# Antibody side chains at the strand, helix and C-terminal tail of a halobacterial dodecin

## The target surface

The surface considered here combines a strand in which lysines are interspersed with aliphatic residues, the end of a neighbouring helix, a second strand, and a charged C-terminal tail. It belongs to a dodecin domain-containing protein from Halobacteria; dodecins are small flavin-binding proteins that assemble into dodecamers. The binder was an antibody Fv, with its heavy chain written HC and its light chain LC. All structures and binding outcomes below were computed from structural models; none was measured.

Target sequence: MTVVKIIKVLGTSGESFDHAAQEAVHEASQTVEDIHGIEVEDQTATVEDGEIVEYKSTVEVAFPVKHGEE

Starting Fv, the first current lead: VH: EVQLLESGGGLVQPGGSLRLSCAASGFIDNILEEGWVRQAPGKGLEWVSSIFVFSGETYYADSVKGRFTISRDNSKNTLYLQMNSLRAEDTAVYYCAKLSLDSGDLLLDYWGQGTLVTVSS VL: DIQMTQSPSSLSASVGDRVTITCRASQYIDIVLNWYQQKPGKAPKLLIYSASTLESGVPSRFSGSGSGTDFTLTISSLQPEDFATYYCQQALSNLWTFGQGTKVEIK

Folding the sequences together gives this model.
């Protein structure tokens, strides 16, 4: 049985929600090894004068923790 | 080695407020979570609150929800605990601690020395 | 929430005795369990992480075992400086959950 830790990571972008999610993965990868995938949990944006000026993606990142030998 | 130093403890009346600070002496690059653990006199360790480094998401023990707020100032490398509506049962030594990720291992290997909060009339 | 239950709450032993402390998690946590030693007036000190790995500088008389829900801390030959309270703690969930502690007293 493999156990994973799930952490939430916030990424931001001036370009898009997809780019914000990529930034989140880049930030997490500096500390967390073996990121196998993400789940987008929330996306929000800041709006000024009818335009989106900042995209935010919150993603869940799962990574394996060291497991016991069987 | 990076050291954690708590401050802001003291004597306060019930209903009062205090803000605890935890300053780190340097940067630690493998921290996932930072938080506060308290210990009432003669009692065991009780987790109070934690914050995820990568998202800023916060978690609280039920006993402090709505009264305590954890936050970080990254520019000062400092963790805070704002404690409002204090009660006698909040009397404890408050430790800050950091959870690191090291090659798949999760450990609380950084602790401060503790700061005493006494809530008494 | 994951609850951690330690046994015993306290014990007395002589120098040289083998001491065993157990910890049970209410949910499966694999080996994501840490052990701490706390002496009066001091912050907790990490002894063992990931159930069985000794922290640097910890004497080899300390050992940990277990996985899943049942864990054991063993002191193979108790020394006078081992008088302390010992805590287990799970780090798998977003909450840091400690056992209630085991106070070890030297006769």
């Amino acid at each position: 049985m493999t156990v994973v830790k799930i952490i939430k990571v916030l990424g931001t972008s001036g370009e898009s929600f997809d780019h914000a999610a990529q930034e989140a993965v880049h930030e997490a990868s500096q500390t967390v090894e073996d990121i196998h995938g993400i789940e987008v949990e929330d996306q929000t944006a800041t709006v000024e004068d009818g335009e989106i000026v900042e995209y935010k993606s919150t993603v869940e990142v799962a990574f394996p923790v060291k497991h016991g030998e069987e | 080695e990076v050291q954690l130093l708590e401050s802001g403890g003291g004597l306060v009346q019930p209903g009062g407020s205090l803000r605890l600070s935890c300053a780190a002496s340097g940067f630690i690059d493998n921290i996932l979570e930072e938080g506060w653990v308290r210990q009432a006199p003669g009692k065991g360790l009780e987790w109070v609150s934690s914050i995820f480094v990568f998202s800023g998401e916060t978690y609280y023990a039920d006993s402090v929800k709505g009264r305590f707020t954890i936050s970080r100032d990254n520019s000062k490398n400092t963790l805070y605990l704002q404690m409002n509506s204090l009660r006698a049962e909040d009397t404890a030594v408050y430790y800050c601690a950091k959870l690191s990720l090291d090659s798949g291992d999760l450990l609380l290997d950084y602790w401060g020395q503790g700061t005493l909060v006494t809530v008494s009339s | 929430d994951i609850q951690m239950t330690q046994s015993p709450s306290s014990l007395s032993a002589s120098v040289g005795d083998r001491v065993t402390i157990t910890c049970r998690a209410s949910q499966y946590i694999d080996i994501v369990l840490n052990w701490y030693q706390q002496k009066p007036g001091k912050a907790p000190k990490l002894l063992i992480y990931s159930a069985s790995t000794l922290e640097s500088g910890v004497p080899s008389r300390f050992s940990g075992s277990g996985s899943g829900t049942d864990f054991t801390l063993t002191i193979s030959s108790l020394q006078p400086e081992d008088f302390a309270t010992y805590y287990c703690q799970q780090a798998l969930s977003n909450l840091w959950t400690f056992g209630q502690g085991t106070k070890v007293e030297i006769k």

Residues were numbered sequentially along each chain. On the target, Val3 to Leu10 form the first strand, Glu27 to Thr31 lie in the helix, Phe63 and Pro64 lie in the second strand, and Lys66 to Glu70 make up the tail. The starting Fv had no settled predicted placement on this surface, so the roles of its side chains could not be read.

## CDR-H2, with CDR-L3 and CDR-H3

Design 1 combined HC F52D in CDR-H2 with LC N94S in CDR-L3. The resulting binder was predicted to grip the target about as firmly as the current lead, which was kept. One change replaced a large aromatic with a small acid, and the other exchanged two small polar residues. Neither version had a reliable placement, so the contacts offered no explanation.

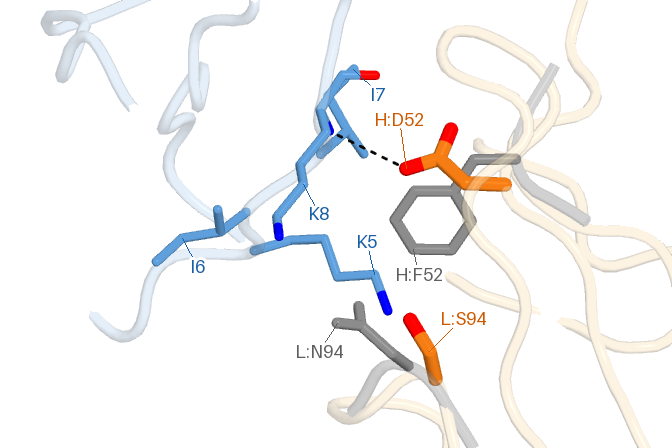
HC F52D and LC N94S, with the old side chains gray, the new ones orange and target residues Lys5, Ile6, Ile7 and Lys8 blue. Each close-up shows one of several predicted models, with close polar atoms joined by dashes; some don't hold up in repeat predictions, and the text doesn't count them.

Design 2 paired HC F54N in CDR-H2 with HC G104W in CDR-H3. The modelled interaction with the target suffered, and the lead stood. Asn54 gave up a hydrophobic ring for a polar amide, while Trp104 put great bulk where there had been no side chain. Either might have been harmful, but without a settled pose the two could not be separated.

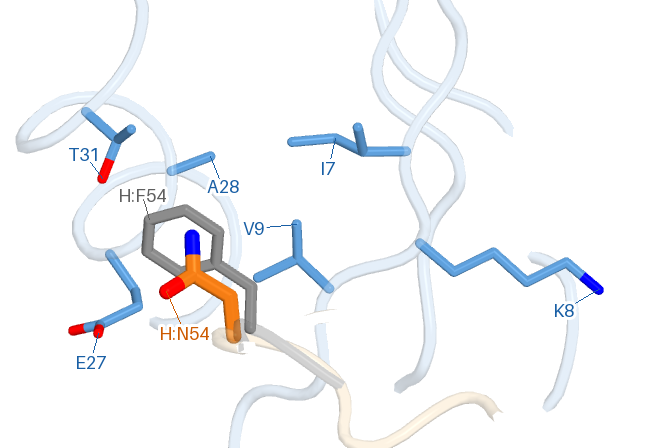
HC F54N near target residues Ile7, Lys8, Val9, Glu27, Ala28 and Thr31.

## CDR-H3, with the light-chain loops

Design 3 made two neighbouring CDR-H3 changes, HC G104L and HC D105Q. Their predicted effect on binding, relative to the current lead, was essentially nothing, and neither was adopted. Leu104 added a greasy side chain and Gln105 removed a negative charge, but the contacts of both remained undefined.

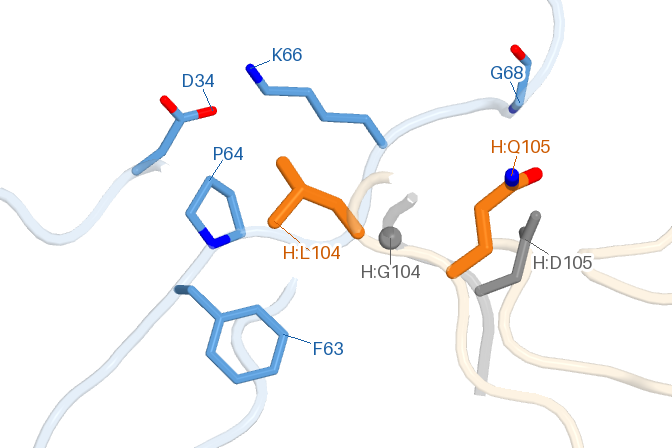
HC G104L and HC D105Q near target residues Asp34, Phe63, Pro64, Lys66 and Gly68.

Design 4 joined HC D105S in CDR-H3 to LC I31S in CDR-L1. It was predicted to hold the target about as firmly as the lead, which remained in place. Both new serines were small and polar, one replacing an acid and the other an aliphatic side chain. No dependable contacts showed what either exchange did.

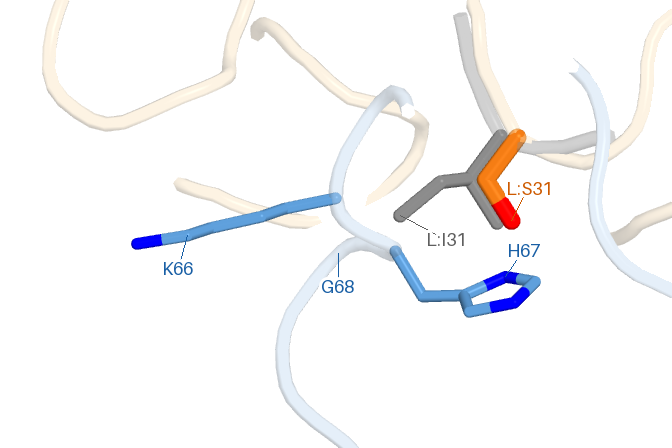
LC I31S near target residues Lys66, His67 and Gly68.

Design 5 brought together HC S103A in CDR-H3 and LC A91L in CDR-L3. The computed interaction was largely unaffected, so the lead was unchanged. Ala103 lost a hydroxyl and Leu91 gained aliphatic bulk; the unsettled models tied neither to a target contact.

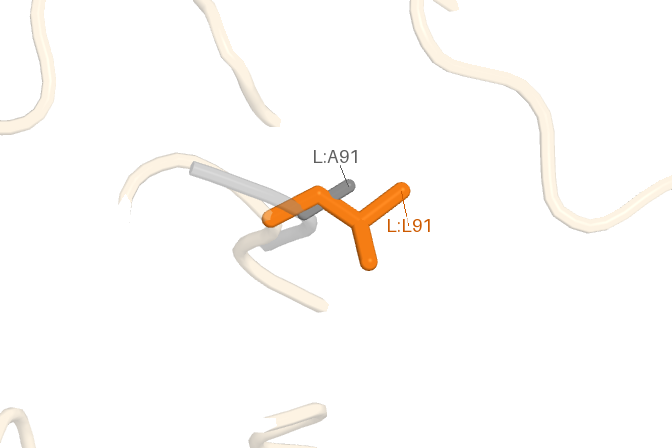
LC A91L, with no target residue close enough to be drawn.

Design 6 carried HC L106F in CDR-H3 and LC I31L in CDR-L1. The expected effect of the pair was to reduce binding, and the lead was retained. Phe106 was larger and aromatic, whereas Leu31 stayed aliphatic with a different shape. The poses were too uncertain to assign the loss to either.

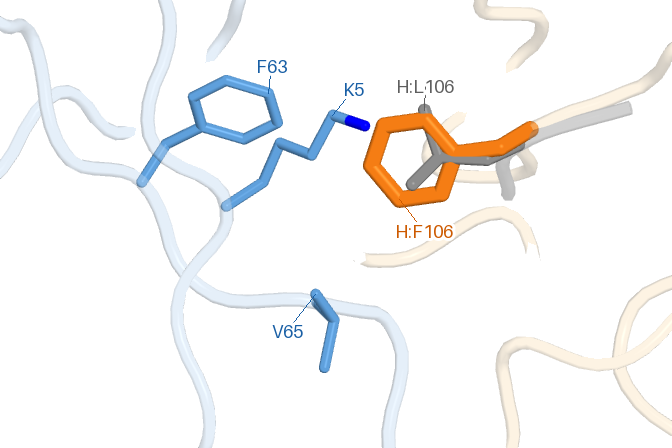
HC L106F near target residues Lys5, Phe63 and Val65.

## CDR-H2 and CDR-H3 together

Design 7 introduced HC F54M in CDR-H2 and HC L101F in CDR-H3. This binder was predicted to grip the target far more firmly than the current lead, and both changes were carried forward. The model now had a settled placement. Met54 lay against target Ile7, Val9, Glu27, Ala28 and Thr31 and shared a backbone-to-backbone hydrogen bond with Leu10; Phe101 rested on Val32 and Phe63. Hydrophobic contact probably contributed, though the share of each change was unknown.

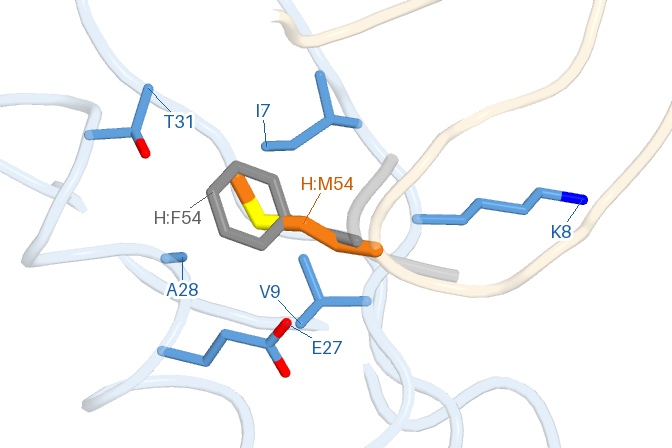
HC F54M near target residues Ile7, Lys8, Val9, Glu27, Ala28 and Thr31.

## CDR-H1, with CDR-L3 and CDR-H2

Design 8 changed HC L32I in CDR-H1 and LC L92V in CDR-L3. The modelled interaction suffered, and the lead was kept. Leu32 had rested on target Ile7, while Ile32 only grazed several residues around it. LC Leu92 had covered Val3 and Lys5; the smaller Val92 reached only Val3, although its backbone hydrogen bond to Lys5 survived. Reduced aliphatic contact may explain the loss.

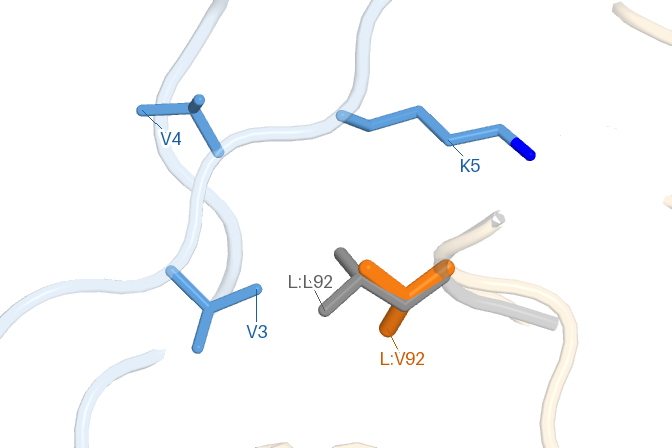
LC L92V near target residues Val3, Val4 and Lys5.

Design 9 put HC D29L in CDR-H1 alongside HC F52W in CDR-H2. The pair was predicted to weaken binding greatly, so neither was adopted. Residue 29 made only marginal contact with target Thr31 before and after. Phe52 had lain against Ile7 and Lys8; Trp52 met Lys5 and Ile7 instead, and HC Tyr59 lost its hydrogen bond to Lys8. The wider tryptophan may have fitted poorly, but the acid lost at 29 could also have mattered.

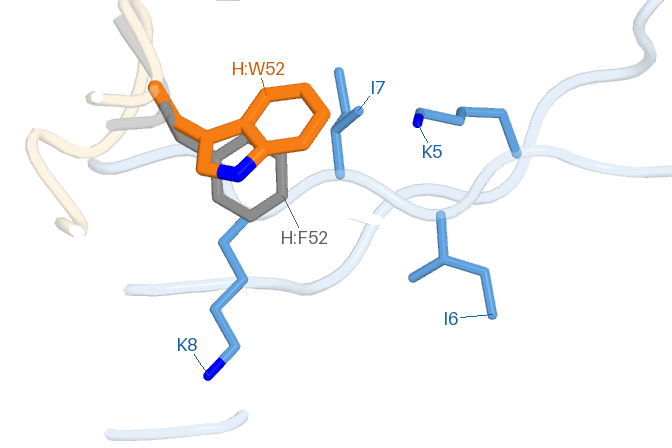
HC F52W near target residues Lys5, Ile6, Ile7 and Lys8.

## CDR-H3 and its neighbours

Design 10 combined HC L106E in CDR-H3 with LC S93W in CDR-L3. The resulting binder was predicted to grip the target far less firmly than the lead, which stood. Leu106 had covered target Lys5 and Val65, and LC Ser93 had made a backbone hydrogen bond to Lys5. With both replaced, the model no longer settled on one placement. Placing a charge beside Val65 may have been costly, but the large Trp93 was an equally open suspect.

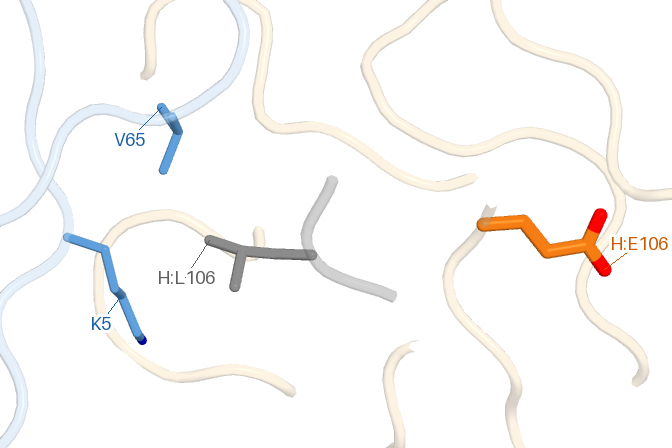
HC L106E laid onto the earlier design's pose, near target residues Lys5 and Val65.

Design 11 made HC F52M in CDR-H2 and HC F101L in CDR-H3. The computed interaction was about the same, and the lead was not replaced. Met52 kept the contacts with target Ile7 and Lys8, and Leu101 kept those with Val32 and Phe63 while adding Thr31. Retained hydrophobic contact fits the small net effect, despite the loss of Tyr59's hydrogen bond to Lys8 and Asp105's contact with Lys66.

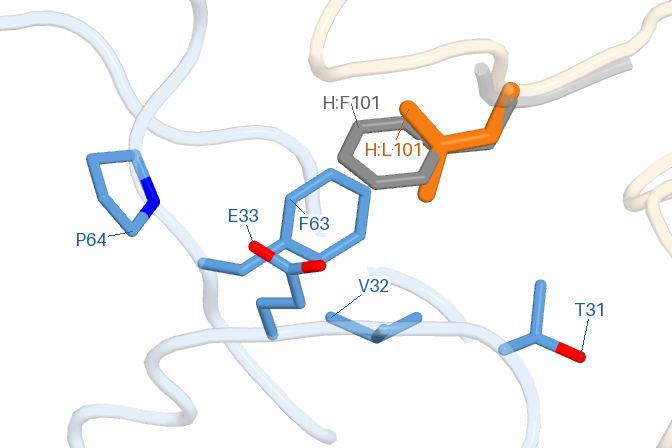
HC F101L near target residues Thr31, Val32, Glu33, Phe63 and Pro64.

## CDR-H2 at the helix, with CDR-L1 and CDR-H3

Design 12 paired HC M54K in CDR-H2 with LC Y28F in CDR-L1. Its predicted effect was to reduce binding, and Met54 and Tyr28 stayed. Lys54 gained a salt bridge with target Glu27 and a hydrogen bond to Thr31, but gave up contact with Ile7 and Ala28. LC Phe28 still touched Val3 but no longer Met1. The new polar bonds perhaps did not repay the lost hydrophobic contact.

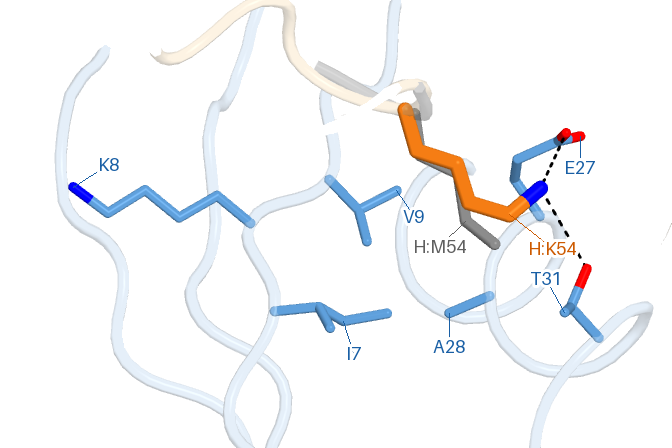
HC M54K near target residues Ile7, Lys8, Val9, Glu27, Ala28 and Thr31.

Design 13 held two CDR-H3 changes, HC G104D and HC L106P. This binder was predicted to hold the target far less firmly, and the lead persisted. Position 104 kept its backbone-to-backbone hydrogen bond with target Lys66, but Asp104 also sat near Glu33, where like charges would be expected to repel. Pro106 still touched Lys5 and Val65. Two light-chain hydrogen bonds, from Asp30 to Gly68 and from Ser93 to Lys5, disappeared.

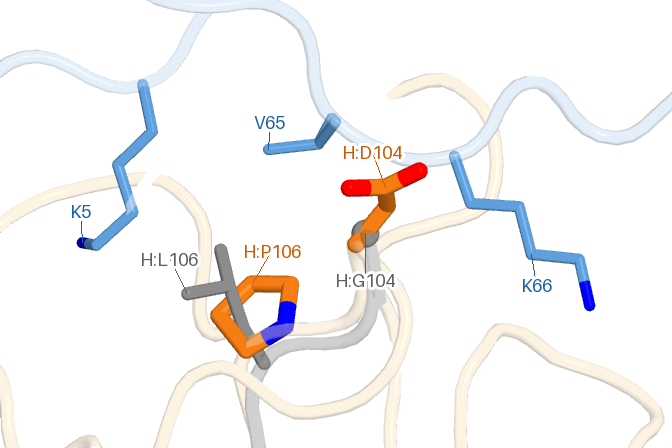
HC G104D and HC L106P near target residues Lys5, Val65 and Lys66.

Design 14 joined HC S55Y in CDR-H2 to LC I31E in CDR-L1. The modelled interaction suffered, leaving the lead in place. The side chain of Ser55 had hydrogen-bonded to the backbone of target Lys8. Tyr55 touched more residues, including Leu10 and Thr58, but lost that bond, and Met54 lost its backbone bond with Leu10. LC Ile31 had covered Lys66, His67 and Gly68, whereas Glu31 only brushed His67. The bulk of Tyr55 may have disturbed the loop.

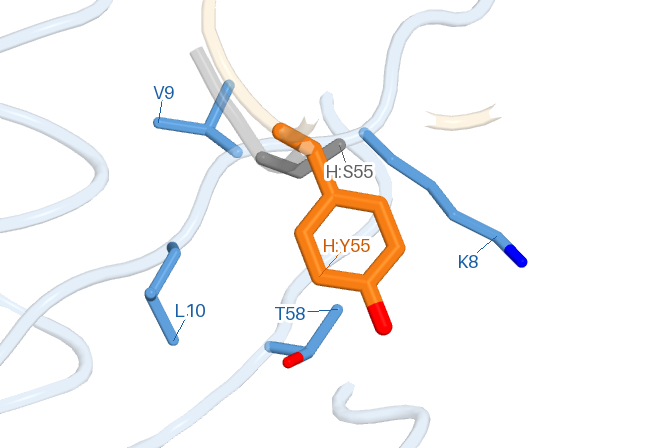
HC S55Y near target residues Lys8, Val9, Leu10 and Thr58.

Design 15 changed HC D29E in CDR-H1 and HC L106Y in CDR-H3. The pair was predicted to reduce binding greatly, and the lead was retained. Glu29 lost the slight contact with target Thr31. Tyr106 kept Lys5 and Val65 and added Phe63, yet the light-chain hydrogen bonds to Gly68 and Lys5 were lost. The larger ring may have shifted the chains, though the contacts did not settle which change was responsible.

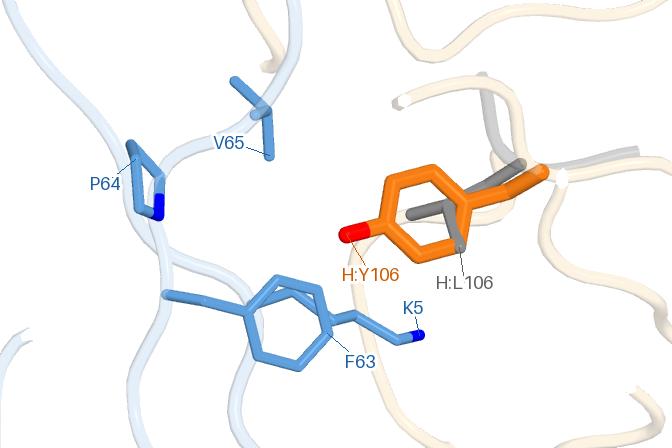
HC L106Y near target residues Lys5, Phe63, Pro64 and Val65.

## CDR-H2 at the strand, and the light chain at the tail

Design 16 brought HC F52E in CDR-H2 together with LC I31S in CDR-L1. The binder was predicted to grip the target more firmly than the current lead, and both changes were carried forward. Phe52's contacts with target Ile7 and Lys8 gave way to a hydrogen bond from the Glu52 side chain to the Lys8 backbone. LC Ser31 lost Ile31's contacts with the tail. An acid beside a lysine-bearing strand is a plausible benefit, but the changes were not tested apart.

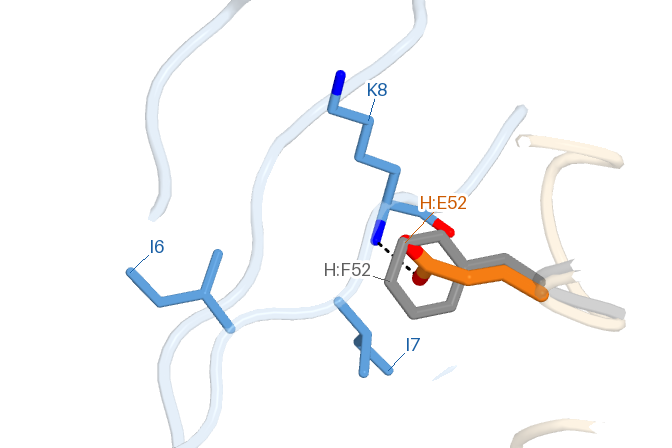
HC F52E near target residues Ile6, Ile7 and Lys8.

Design 17 combined HC D105S in CDR-H3 with LC S52Y in CDR-L2. The modelled interaction benefited, and this became the lead. Asp105 had only skimmed target Lys66, His67 and Gly68, and Ser105 made no lasting contact. LC Ser52 had also been idle, whereas Tyr52 lay against Gly68, Glu69 and Glu70. The new aromatic contact was the likelier source of the gain.

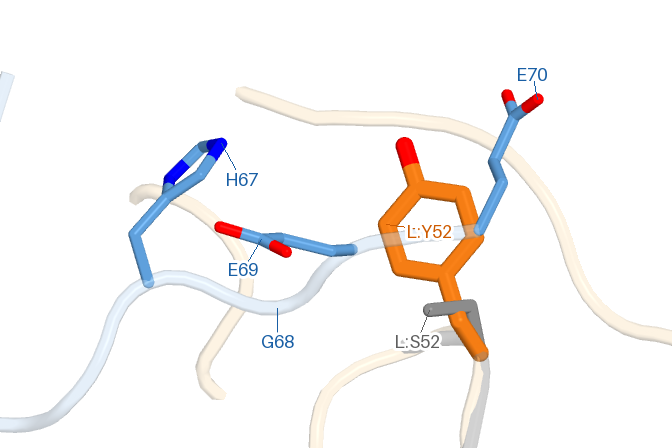
LC S52Y near target residues His67, Gly68, Glu69 and Glu70.

Design 18 paired HC F101L in CDR-H3 with LC Y52D in CDR-L2. Its predicted effect was to reduce binding, and the lead held. Leu101 kept contact with target Thr31, Val32 and Phe63, but Asp52 lost the whole tail contact. An acid near Glu69 and Glu70 would be expected to fit badly there. HC Leu32 also lost its contacts with Thr31 and Val32.

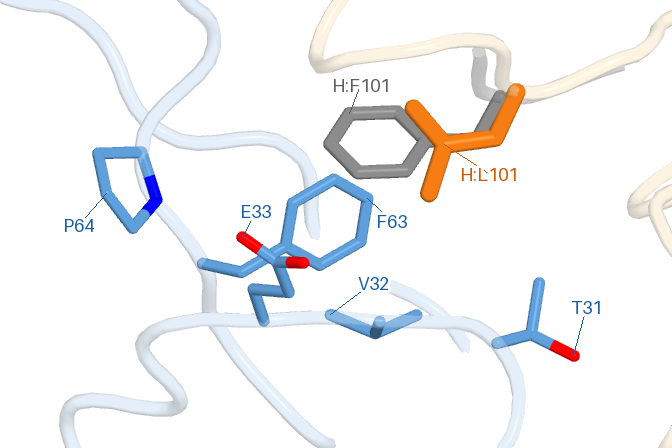
HC F101L near target residues Thr31, Val32, Glu33, Phe63 and Pro64.

## The complete interface

Design 17 was the overall best, with binding predicted to be far stronger than that of the starting Fv. It carried HC F52E, F54M, L101F and D105S, and LC I31S and S52Y.

Final Fv: VH: EVQLLESGGGLVQPGGSLRLSCAASGFIDNILEEGWVRQAPGKGLEWVSSIEVMSGETYYADSVKGRFTISRDNSKNTLYLQMNSLRAEDTAVYYCAKLSFDSGSLLLDYWGQGTLVTVSS VL: DIQMTQSPSSLSASVGDRVTITCRASQYIDSVLNWYQQKPGKAPKLLIYSAYTLESGVPSRFSGSGSGTDFTLTISSLQPEDFATYYCQQALSNLWTFGQGTKVEIK

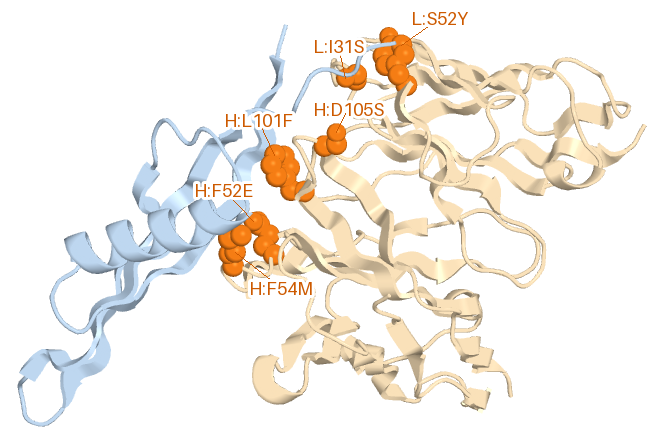
The whole final complex, with the target pale blue, the binder pale orange and the side chains that differ from the start shown as orange spheres.

## What this dodecin surface favours

At the helix and first strand, the predictions favoured an unbranched hydrophobic side chain at HC 54: Met54 spanned target Val9, Glu27, Ala28 and Thr31, while designs with Asn or Lys there fared worse. Beside it, small Ser55 and acidic Glu52 both hydrogen-bonded to the Lys8 backbone. Glu33 and Glu57 formed salt bridges with Lys5 and Lys8, making acids a sensible match for the strand's lysines. Trp52 and Tyr55 appeared only in weaker designs, so bulk there looks unwise.

In CDR-H3, a hydrophobic residue was favoured at HC 101, against Thr31, Val32 and Phe63; Phe and Leu looked similar. Leu106 covered Lys5 and Val65, and every design replacing it was predicted to be worse, though always with a second change. Gly104 is best left without a large or acidic side chain.

On the light chain, Tyr28 and Leu92 covered the start of the first strand, and Ser93 added a backbone hydrogen bond to Lys5. At the tail, the predictions favoured aromatic Tyr52 over Asp. Ser31 was acceptable, whereas designs with Leu or Glu there fared worse. Because changes came in pairs, these preferences are leads for single-change tests, not settled rules.